# Mutating a nanobody against a cyanobacterial DUF4327 protein

The starting design is a 123-residue nanobody with no settled way of sitting on its target, a DUF4327 domain-containing protein from Cyanobacteriota. All structures here are models, and every effect on binding is a computed estimate that no experiment has tested.

The target sequence, possibly one domain of the full protein: MKQQVVHPMFKLQTKVKSLVDSNILKPTDGIWKMAFLYGDQWKYWKKELKAYDFSMQDPVSELLAVEEWED

The starting nanobody: DVQLVESGGGLVQPGGSLRLSCAASGRTSSIHAMGWFRQAPGKEREFIGAIVVATGSIYYALSEYGRFTISRDNSKNTLYLQMNSLRPEDTAVYYCAAFELTTGPRPRLEEYWGQGTLVTVSS

The two are predicted to dock like this:
Amino acid sequence: MKQQVVHPMFKLQTKVKSLVDSNILKPTDGIWKMAFLYGDQWKYWKKELKAYDFSMQDPVSELLAVEEWED
Amino acid sequence: DVQLVESGGGLVQPGGSLRLSCAASGRTSSIHAMGWFRQAPGKEREFIGAIVVATGSIYYALSEYGRFTISRDNSKNTLYLQMNSLRPEDTAVYYCAAFELTTGPRPRLEEYWGQGTLVTVSS
């Protein structure tokens, strides 16, 4: 059995899910709300989200729905 | 509670400029971030950009816009949107929003919205 590769975007996805579970974010919130919550880390995550073709307008639920990340 | 009042909208010719203002009043010391949005007829509300109050960091939707600049006067709790080189597709109702991260054992991100100011770009 091959060991499953842990993708960096899975870390972001996990953190966002935690924020939704705690009611800080709603699934329907736009990705732009993450800018307010990630402060100094947002520059990095904005770049990664754009590389995976996410828009600031996209709902957080679309980020959470990704089951498999490709390099 | 926080109240937001937008102003500065109006009719402008293509290529023109407008400066929108958003004055915040009430419990303004708890505001974490403020931002600008717009909604054109028949379209969903679109994020333009926002500023985090504590750090002054500014974030824009799609950094290639270039024509819009956000600034804030901390002493007056007023957020600005400078719009240059306006085009007919910029026609929309422009909204100001403020966001509060509440304190306590279960913090939440509370939203406050203005009523909007209409910008019409037409020759």
């Amino acid at each position: 059995m091959k060991q499953q590769v842990v993708h960096p975007m899975f870390k972001l996805q996990t953190k966002v899910k935690s924020l939704v579970d705690s009611n800080i974010l709603k699934p329907t919130d736009g990705i732009w709300k993450m800018a307010f919550l990630y402060g100094d880390q947002w520059k990095y995550w904005k770049k990664e989200l754009k590389a995976y073709d996410f828009s600031m307008q996209d709902p957080v639920s679309e980020l959470l729905a990704v089951e498999e990340w490709e390099d | 509670d926080v109240q937001l009042v937008e102003s500065g909208g109006g009719l402008v010719q293509p290529g023109g400029s407008l400066r929108l203002s958003c004055a915040a009043s009430g419990r303004t010391s708890s505001i974490h971030a403020m931002g600008w949005f717009r909604q054109a007829p028949g379209k969903e509300r679109e994020f333009i950009g926002a500023i985090v109050v504590a750090t002054g960091s500014i974030y824009y939707a799609l950094s290639e816009y270039g024509r819009f600049t956000i600034s804030r006067d901390n002493s007056k709790n007023t957020l600005y949107l400078q719009m240059n080189s306006l085009r007919p597709e910029d026609t929309a109702v422009y909204y100001c929003a403020a966001f509060e991260l509440t304190t306590g054992p279960r913090p939440r991100l509370e939203e406050y919205w203005g009523q909007g100011t209409l910008v019409t770009v037409s020759s």

Residues are numbered sequentially along each chain, without an antibody numbering scheme. All mutations are in the binder. Each candidate is made from the best design so far and compared with it, and its mutations are carried forward only if it comes out ahead.

## H32Y, Y59I, R108Q and E111Y

With H32Y, Y59I, R108Q and E111Y, the nanobody is predicted to be a poorer binder than the starting design. The mutations put tyrosines into CDR1 and CDR3, take one out of CDR2, and remove a charge of each sign from CDR3. Neither design has a reliable placement on the target, so there are no contacts to explain the loss.

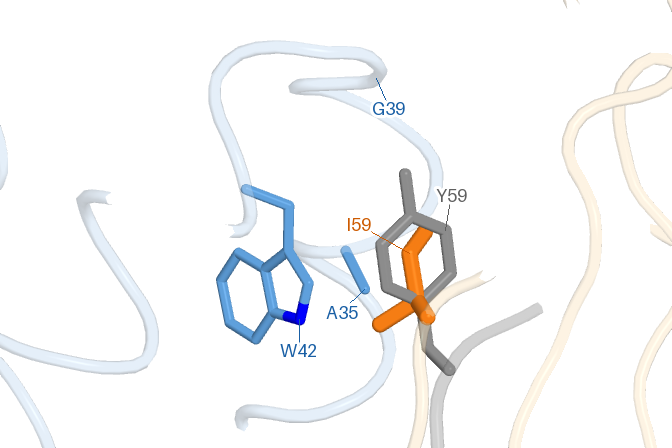
Y59I near target A35, G39 and W42, with the old side chain in gray, the new one in orange and target residues in blue. The close-ups each come from a single predicted structure, whose polar contacts are dashed; the text goes by what most predictions agree on, which may be fewer bonds.

## H32Y, A54S, I58T and R108E

The candidate carrying H32Y, A54S, I58T and R108E underperforms the starting design in the models. CDR1 gains a larger ring, CDR2 becomes more polar, and a CDR3 charge is reversed. The binding mode remains undefined, and we cannot say which change does the harm.

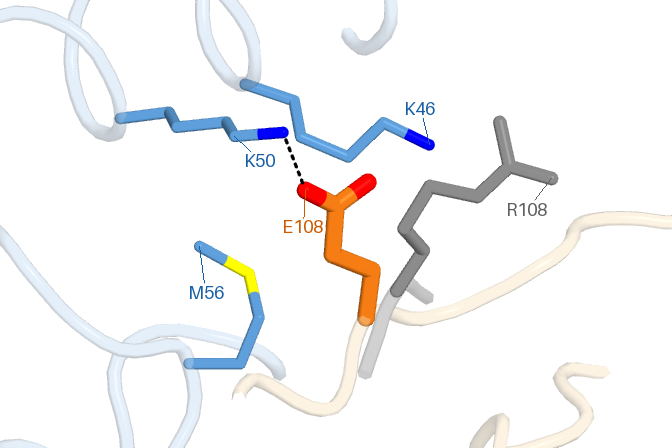
R108E near target K46, K50 and M56, with the old binder laid onto the new pose.

## V52R

In the V52R variant, predicted recognition of the target is about equal to that of the starting design. A short, branched hydrophobe in CDR2 becomes a long, positively charged hydrogen-bond donor. That is a substantial chemical change, yet on its own it does not settle the nanobody onto a site.

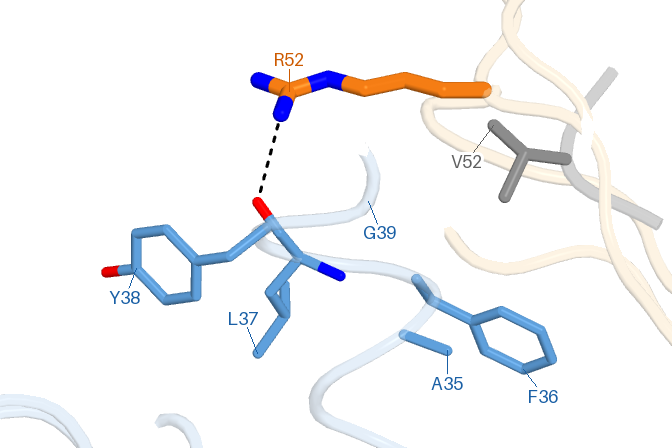
V52R beside the target stretch from A35 to G39.

## T55S

T55S likely leaves the binder on par with the starting design in predicted binding. Serine keeps the hydroxyl at this CDR2 position and drops only a methyl group. The placement is uncertain with either residue.

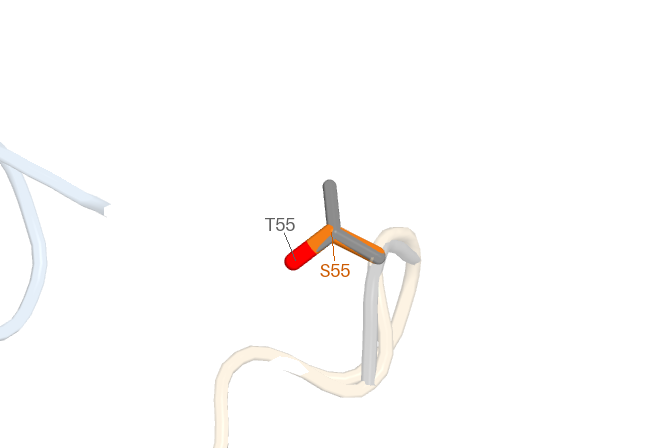
T55S with the old binder laid onto the new pose and no target residue close enough to draw.

## F99W and E111W

With F99W and E111W, the binder is predicted to underperform the starting design. Both put bulky indole rings into CDR3, one at the cost of a negative charge. Tryptophan can bury a lot of surface when it finds a matching hollow, but no dependable complex emerges here to show how either ring fits.

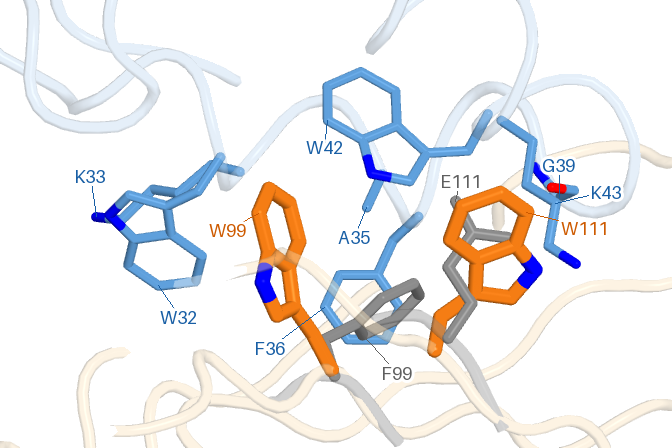
F99W and E111W with target residues including W32, K33, F36 and W42, the old binder laid onto the new pose.

## R108S

For the R108S variant, modeled recognition is much the same as for the starting design. CDR3 trades a long cationic side chain for a small polar one, and the orientation stays unresolved. The arginine appears to contribute little in this background.

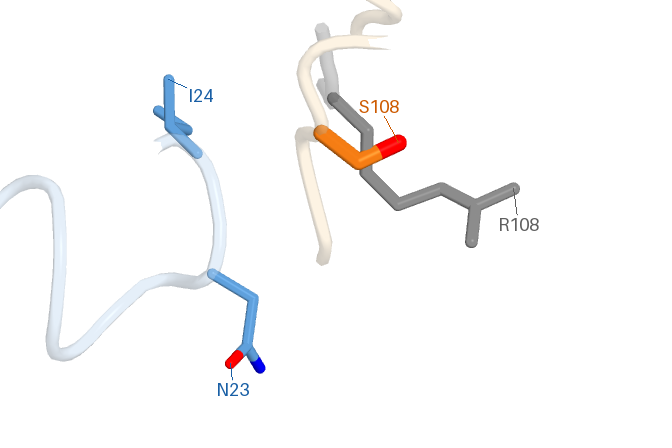
R108S near target N23 and I24.

## A33K and P107L

A33K and P107L together are expected to give a poorer binder than the starting design. Lysine adds length and charge to CDR1, while leucine releases a proline's restraint on the CDR3 backbone. This candidate cannot separate the two effects, and it offers no trustworthy contacts to inspect.

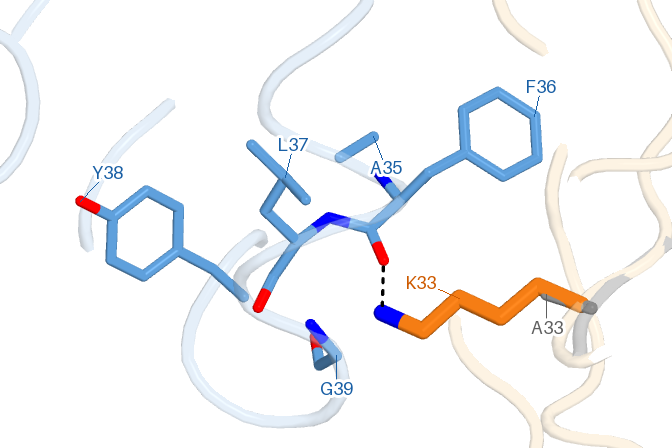
A33K beside target residues A35 to G39, with the old binder laid onto the new pose.

## H32Y, V52R, A54S and T102V

Carrying H32Y, V52R, A54S and T102V, the binder is computed to perform like the starting design. All three loops change: CDR1 gains a phenol, CDR2 a charge and a hydroxyl, and CDR3 swaps a hydroxyl for a methyl. The nanobody still finds no definite seat.

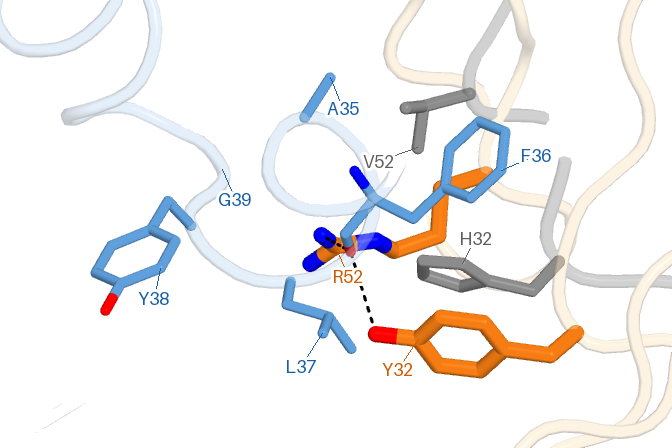
V52R and H32Y near target A35, F36, L37, Y38 and G39.

## A33K

With A33K alone, predicted recognition is poorer than in the starting design. The lysine is therefore unfavorable even without P107L. I would infer that this CDR1 position prefers something small or uncharged, although there is no firm geometry to tell size from charge.

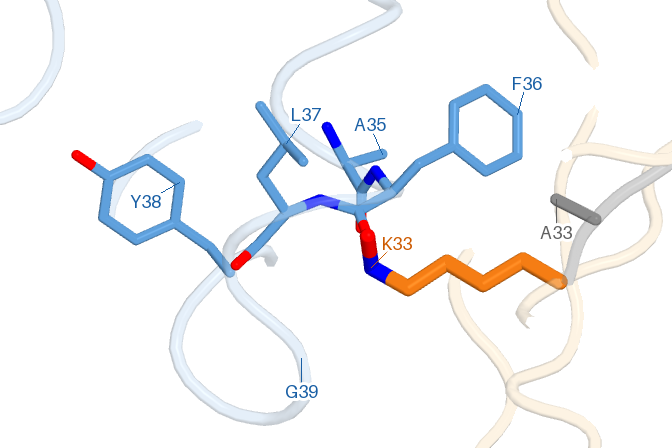
A33K next to target residues A35 to G39.

## A50M and V52R

A50M and V52R leave the binder about level with the starting design in the predictions. Adding a flexible hydrophobic side chain near the arginine in CDR2 still yields no well-defined complex. The starting sequence remains the best design so far.

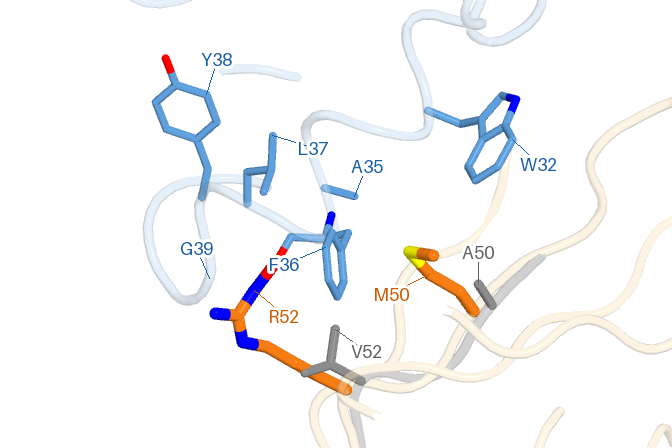
V52R and A50M with target W32 and the stretch from A35 to G39.

## V52R, S57T, Y59V and F99M

With V52R, S57T, Y59V and F99M, the binder is predicted to outperform the starting design, and all four mutations are carried forward. The nanobody now takes a defined position on the largely helical stretch of the target from W32 to W42.

In CDR2, R52 hydrogen-bonds to the backbone of target L37, and T57 hydrogen-bonds to target D40. Binder V59 lies against target A35, G39 and W42. Alanine and glycine let a partner come close, which may suit a compact valine better than a tyrosine. In CDR3, M99 rests on target W32, K33 and F36, where its flexible chain can adapt to the aromatic rings.

V52R alone made no clear difference, so the gain needs at least one of the other mutations, but none can be singled out here.

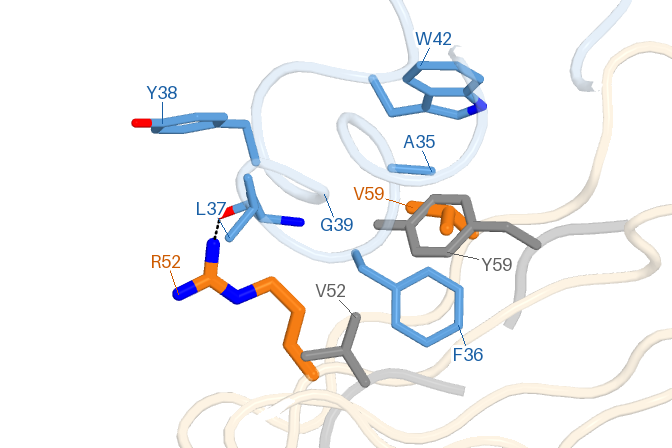
Y59V and V52R with target residues A35 to G39 and W42.

## G35I and R52Y

In the G35I and R52Y variant, modeled recognition is far poorer than in the best design so far, and the defined placement is lost. Binder G35, in CDR1, only grazed target F36, and an isoleucine there may crowd that ring. Tyrosine at binder position 52 is unlikely to reproduce arginine's hydrogen bond to the backbone of target L37. Either change could be responsible.

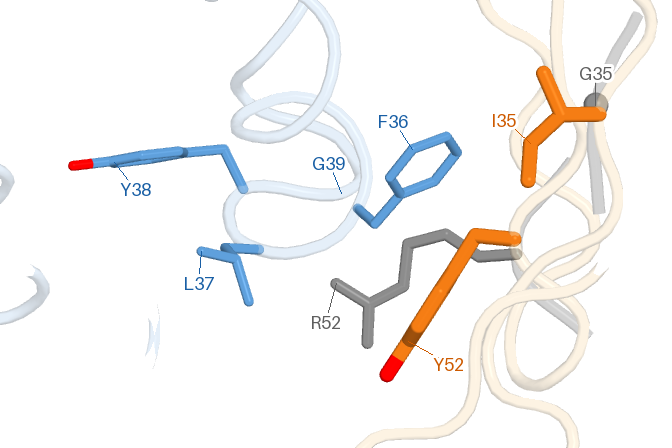
R52Y and G35I near target F36, L37, Y38 and G39.

## T55G and M99F

T55G and M99F are predicted to make a poorer binder than the best design so far. In CDR2, T55 brushed target D40, whereas glycine keeps no consistent contact. In CDR3, the restored phenylalanine still meets target W32 and F36 but lacks methionine's contact with target K33. Both sites give something up, so this candidate alone cannot assign the loss.

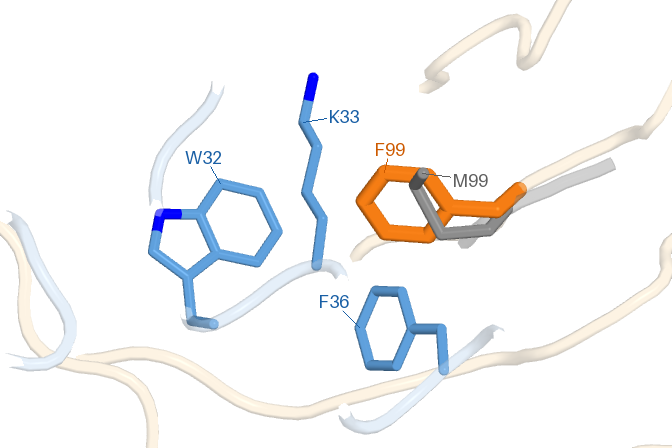
M99F against target W32, K33 and F36.

## M99F

With only M99F, the binder again underperforms the best design so far in the models, which isolates a preference for methionine. Phenylalanine keeps target W32 and F36 and loses target K33, and a new hydrogen bond from binder H32 to the backbone of target F36 does not compensate. My reading is that a rigid ring fits this aromatic surface less comfortably than a chain that can bend.

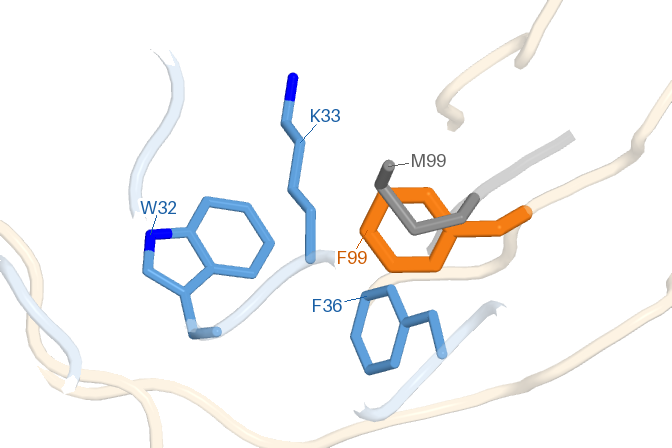
The single mutation M99F with target W32, K33 and F36.

## R52I, A97W, M99W and P107Y

In the variant with R52I, A97W, M99W and P107Y, computed recognition is poorer than in the best design so far, and the orientation becomes uncertain. Isoleucine's side chain cannot donate the hydrogen bond that binder R52 made to the backbone of target L37.

The other mutations load CDR3 with large rings. Binder A97 and P107 only skimmed target F36 and I24, respectively, while binder M99 already lay against target W32, K33 and F36. Overfilling is a plausible cause, since a light contact need not mean there is room to spare.

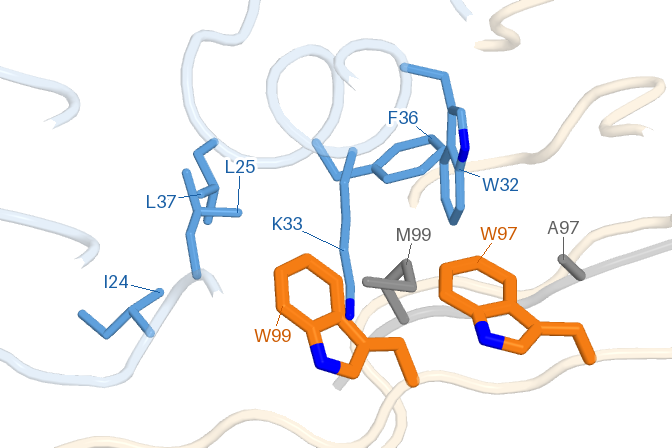
M99W and A97W with target I24, L25, W32, K33, F36 and L37.

## A54G and R106P

A54G and R106P are expected to give a better binder than the best design so far, and both are kept. Neither position holds a persistent contact with the target before or after, so direct contacts do not explain the gain.

Glycine allows CDR2 more backbone conformations and proline restricts CDR3, so the effect may come through loop shape. Other residues do shift: binder H32 gains a hydrogen bond to the backbone of target F36, binder T55 settles against target D40, and binder L101 eases away from target I24.

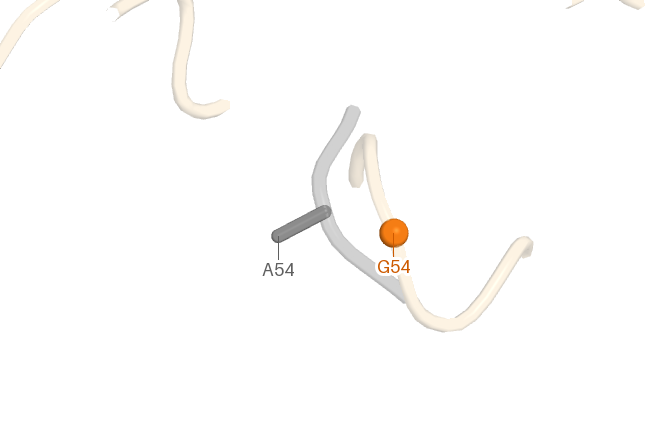
A54G, with no target residue close enough to draw.

## A50R, T57E, L101K and P107A

Given A50R, T57E, L101K and P107A, the binder is predicted to underperform the best design so far. In CDR2, R50 keeps alanine's contact with target F36 and adds hydrogen bonds to the backbone of target A35 and F36. However, binder E57 loses threonine's hydrogen bond and close fit to target D40, as one might expect between two carboxylates.

In CDR3, K101 loses leucine's slight contact with target I24, and A107 only grazes target N23 and I24, where proline sat firmly on the latter. Binder P106 now meets target N23, and binder L109 forms a main-chain hydrogen bond with target I24, but binder H32 loses its hold on target F36 and L37. The new interactions apparently do not repay those given up.

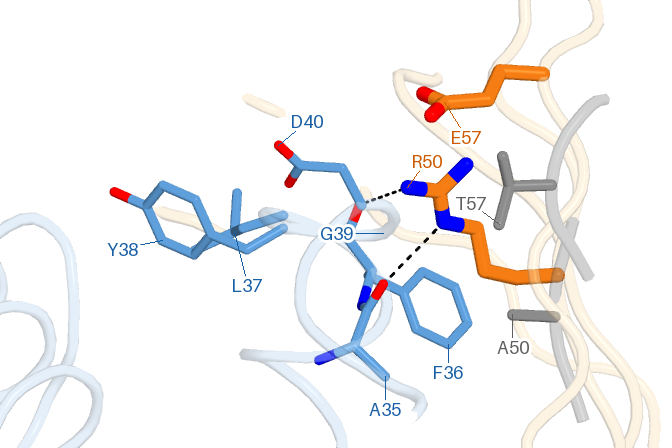
A50R and T57E along the target segment from A35 to D40.

## A33F and E111Q

In the A33F and E111Q variant, predicted recognition is far poorer than in the best design so far, and the nanobody no longer has a clear position. In CDR1, A33 sat directly against target F36, where a phenyl ring may not fit. That would agree with the earlier result for A33K.

In CDR3, E111 formed a salt bridge with target K33 while lying close to the like charge of target D29. Glutamine removes that repulsion but also the salt bridge, so both mutations are suspects.

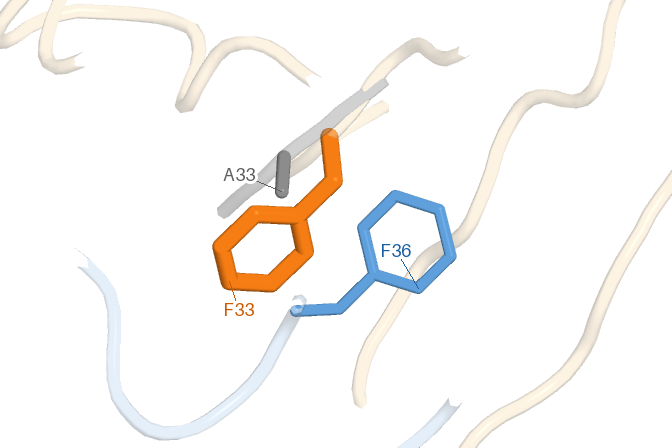
A33F beside target F36.

## A50M

A50M is predicted to give a better binder than the best design so far, and it is kept. Alanine at this CDR2 position reached only target F36, while methionine covers target A35 as well, plausibly filling spare hydrophobic space.

Around it, binder R52 comes against target D40 and forms a salt bridge, and framework F47 trades its contact with target A35 for a backbone hydrogen bond with target Q57. Binder E111 is no longer close to target D29. Binder M99 gives up target K33, so that contact seems dispensable.

A50M made no clear difference when paired with V52R in the starting design, which suggests that it helps only once the surrounding interface is in place.

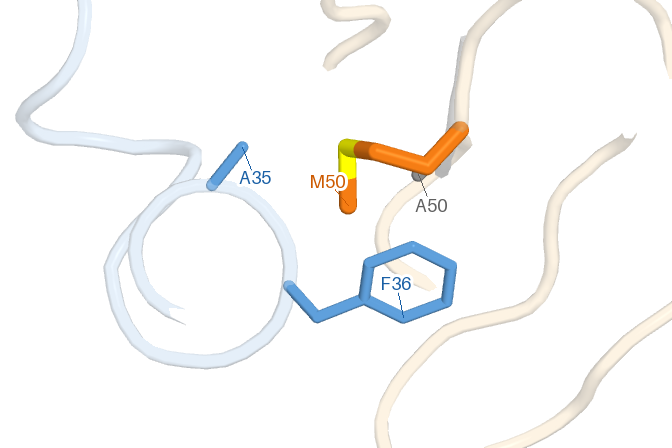
A50M against target A35 and F36.

## The final design: A50M, V52R, A54G, S57T, Y59V, F99M and R106P

The A50M candidate is the best design overall. It carries these seven mutations and is predicted to be a far better binder than the starting nanobody, with a well-defined modeled interface.

Its sequence: DVQLVESGGGLVQPGGSLRLSCAASGRTSSIHAMGWFRQAPGKEREFIGMIRVGTGTIVYALSEYGRFTISRDNSKNTLYLQMNSLRPEDTAVYYCAAMELTTGPPPRLEEYWGQGTLVTVSS

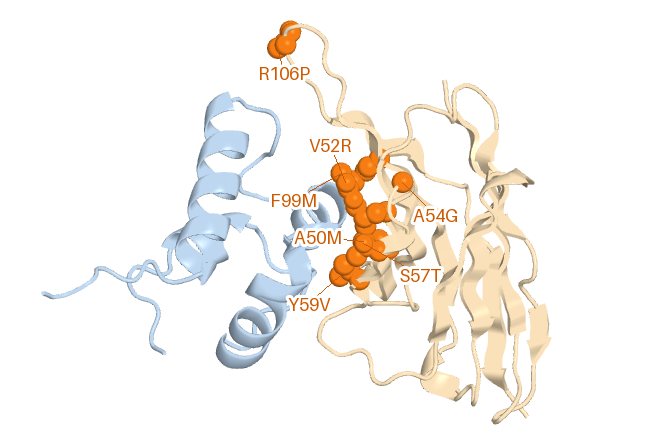
The whole final complex, with the target in pale blue, the binder in pale orange and the side chains that differ from the start as orange spheres.

## What this target wants from a binder

The predictions favor a hydrophobic cradle around target W32 and F36. The binder's framework supplies the aromatics F37, F47 and W113, while its loops supply small or flexible side chains: A33, M50 and M99. Single mutations support all three loop choices, with alanine preferred to lysine at 33, methionine to alanine at 50, and methionine to phenylalanine at 99.

Aliphatic residues extend that patch. Binder V59 covers target A35, G39 and W42, and framework L62 lies along target K46, L49, K50 and M56. In CDR3, L101 and P107 meet target L37 and I24, respectively.

Around this core, the models favor hydrogen-bond donors and complementary charges. Binder H32 bonds to the backbone of target F36 and L37, and binder R52 to that of target L37. Target D40 takes a salt bridge from binder R52 and hydrogen bonds from binder T55 and T57, while target K33 pairs with binder E111. Binder G54 and P106 are favored as a pair, possibly for the loop shapes they allow.

The predictions argue against bulky residues at binder positions 33, 35 and 97, aromatic rings at 99, an acid facing target D40, and giving up binder R52 or E111. Most of those warnings come from combined mutations and are correspondingly less certain. Overall, the favored binder leaves room for the target's own aromatic rings and closes around them with side chains that can adapt.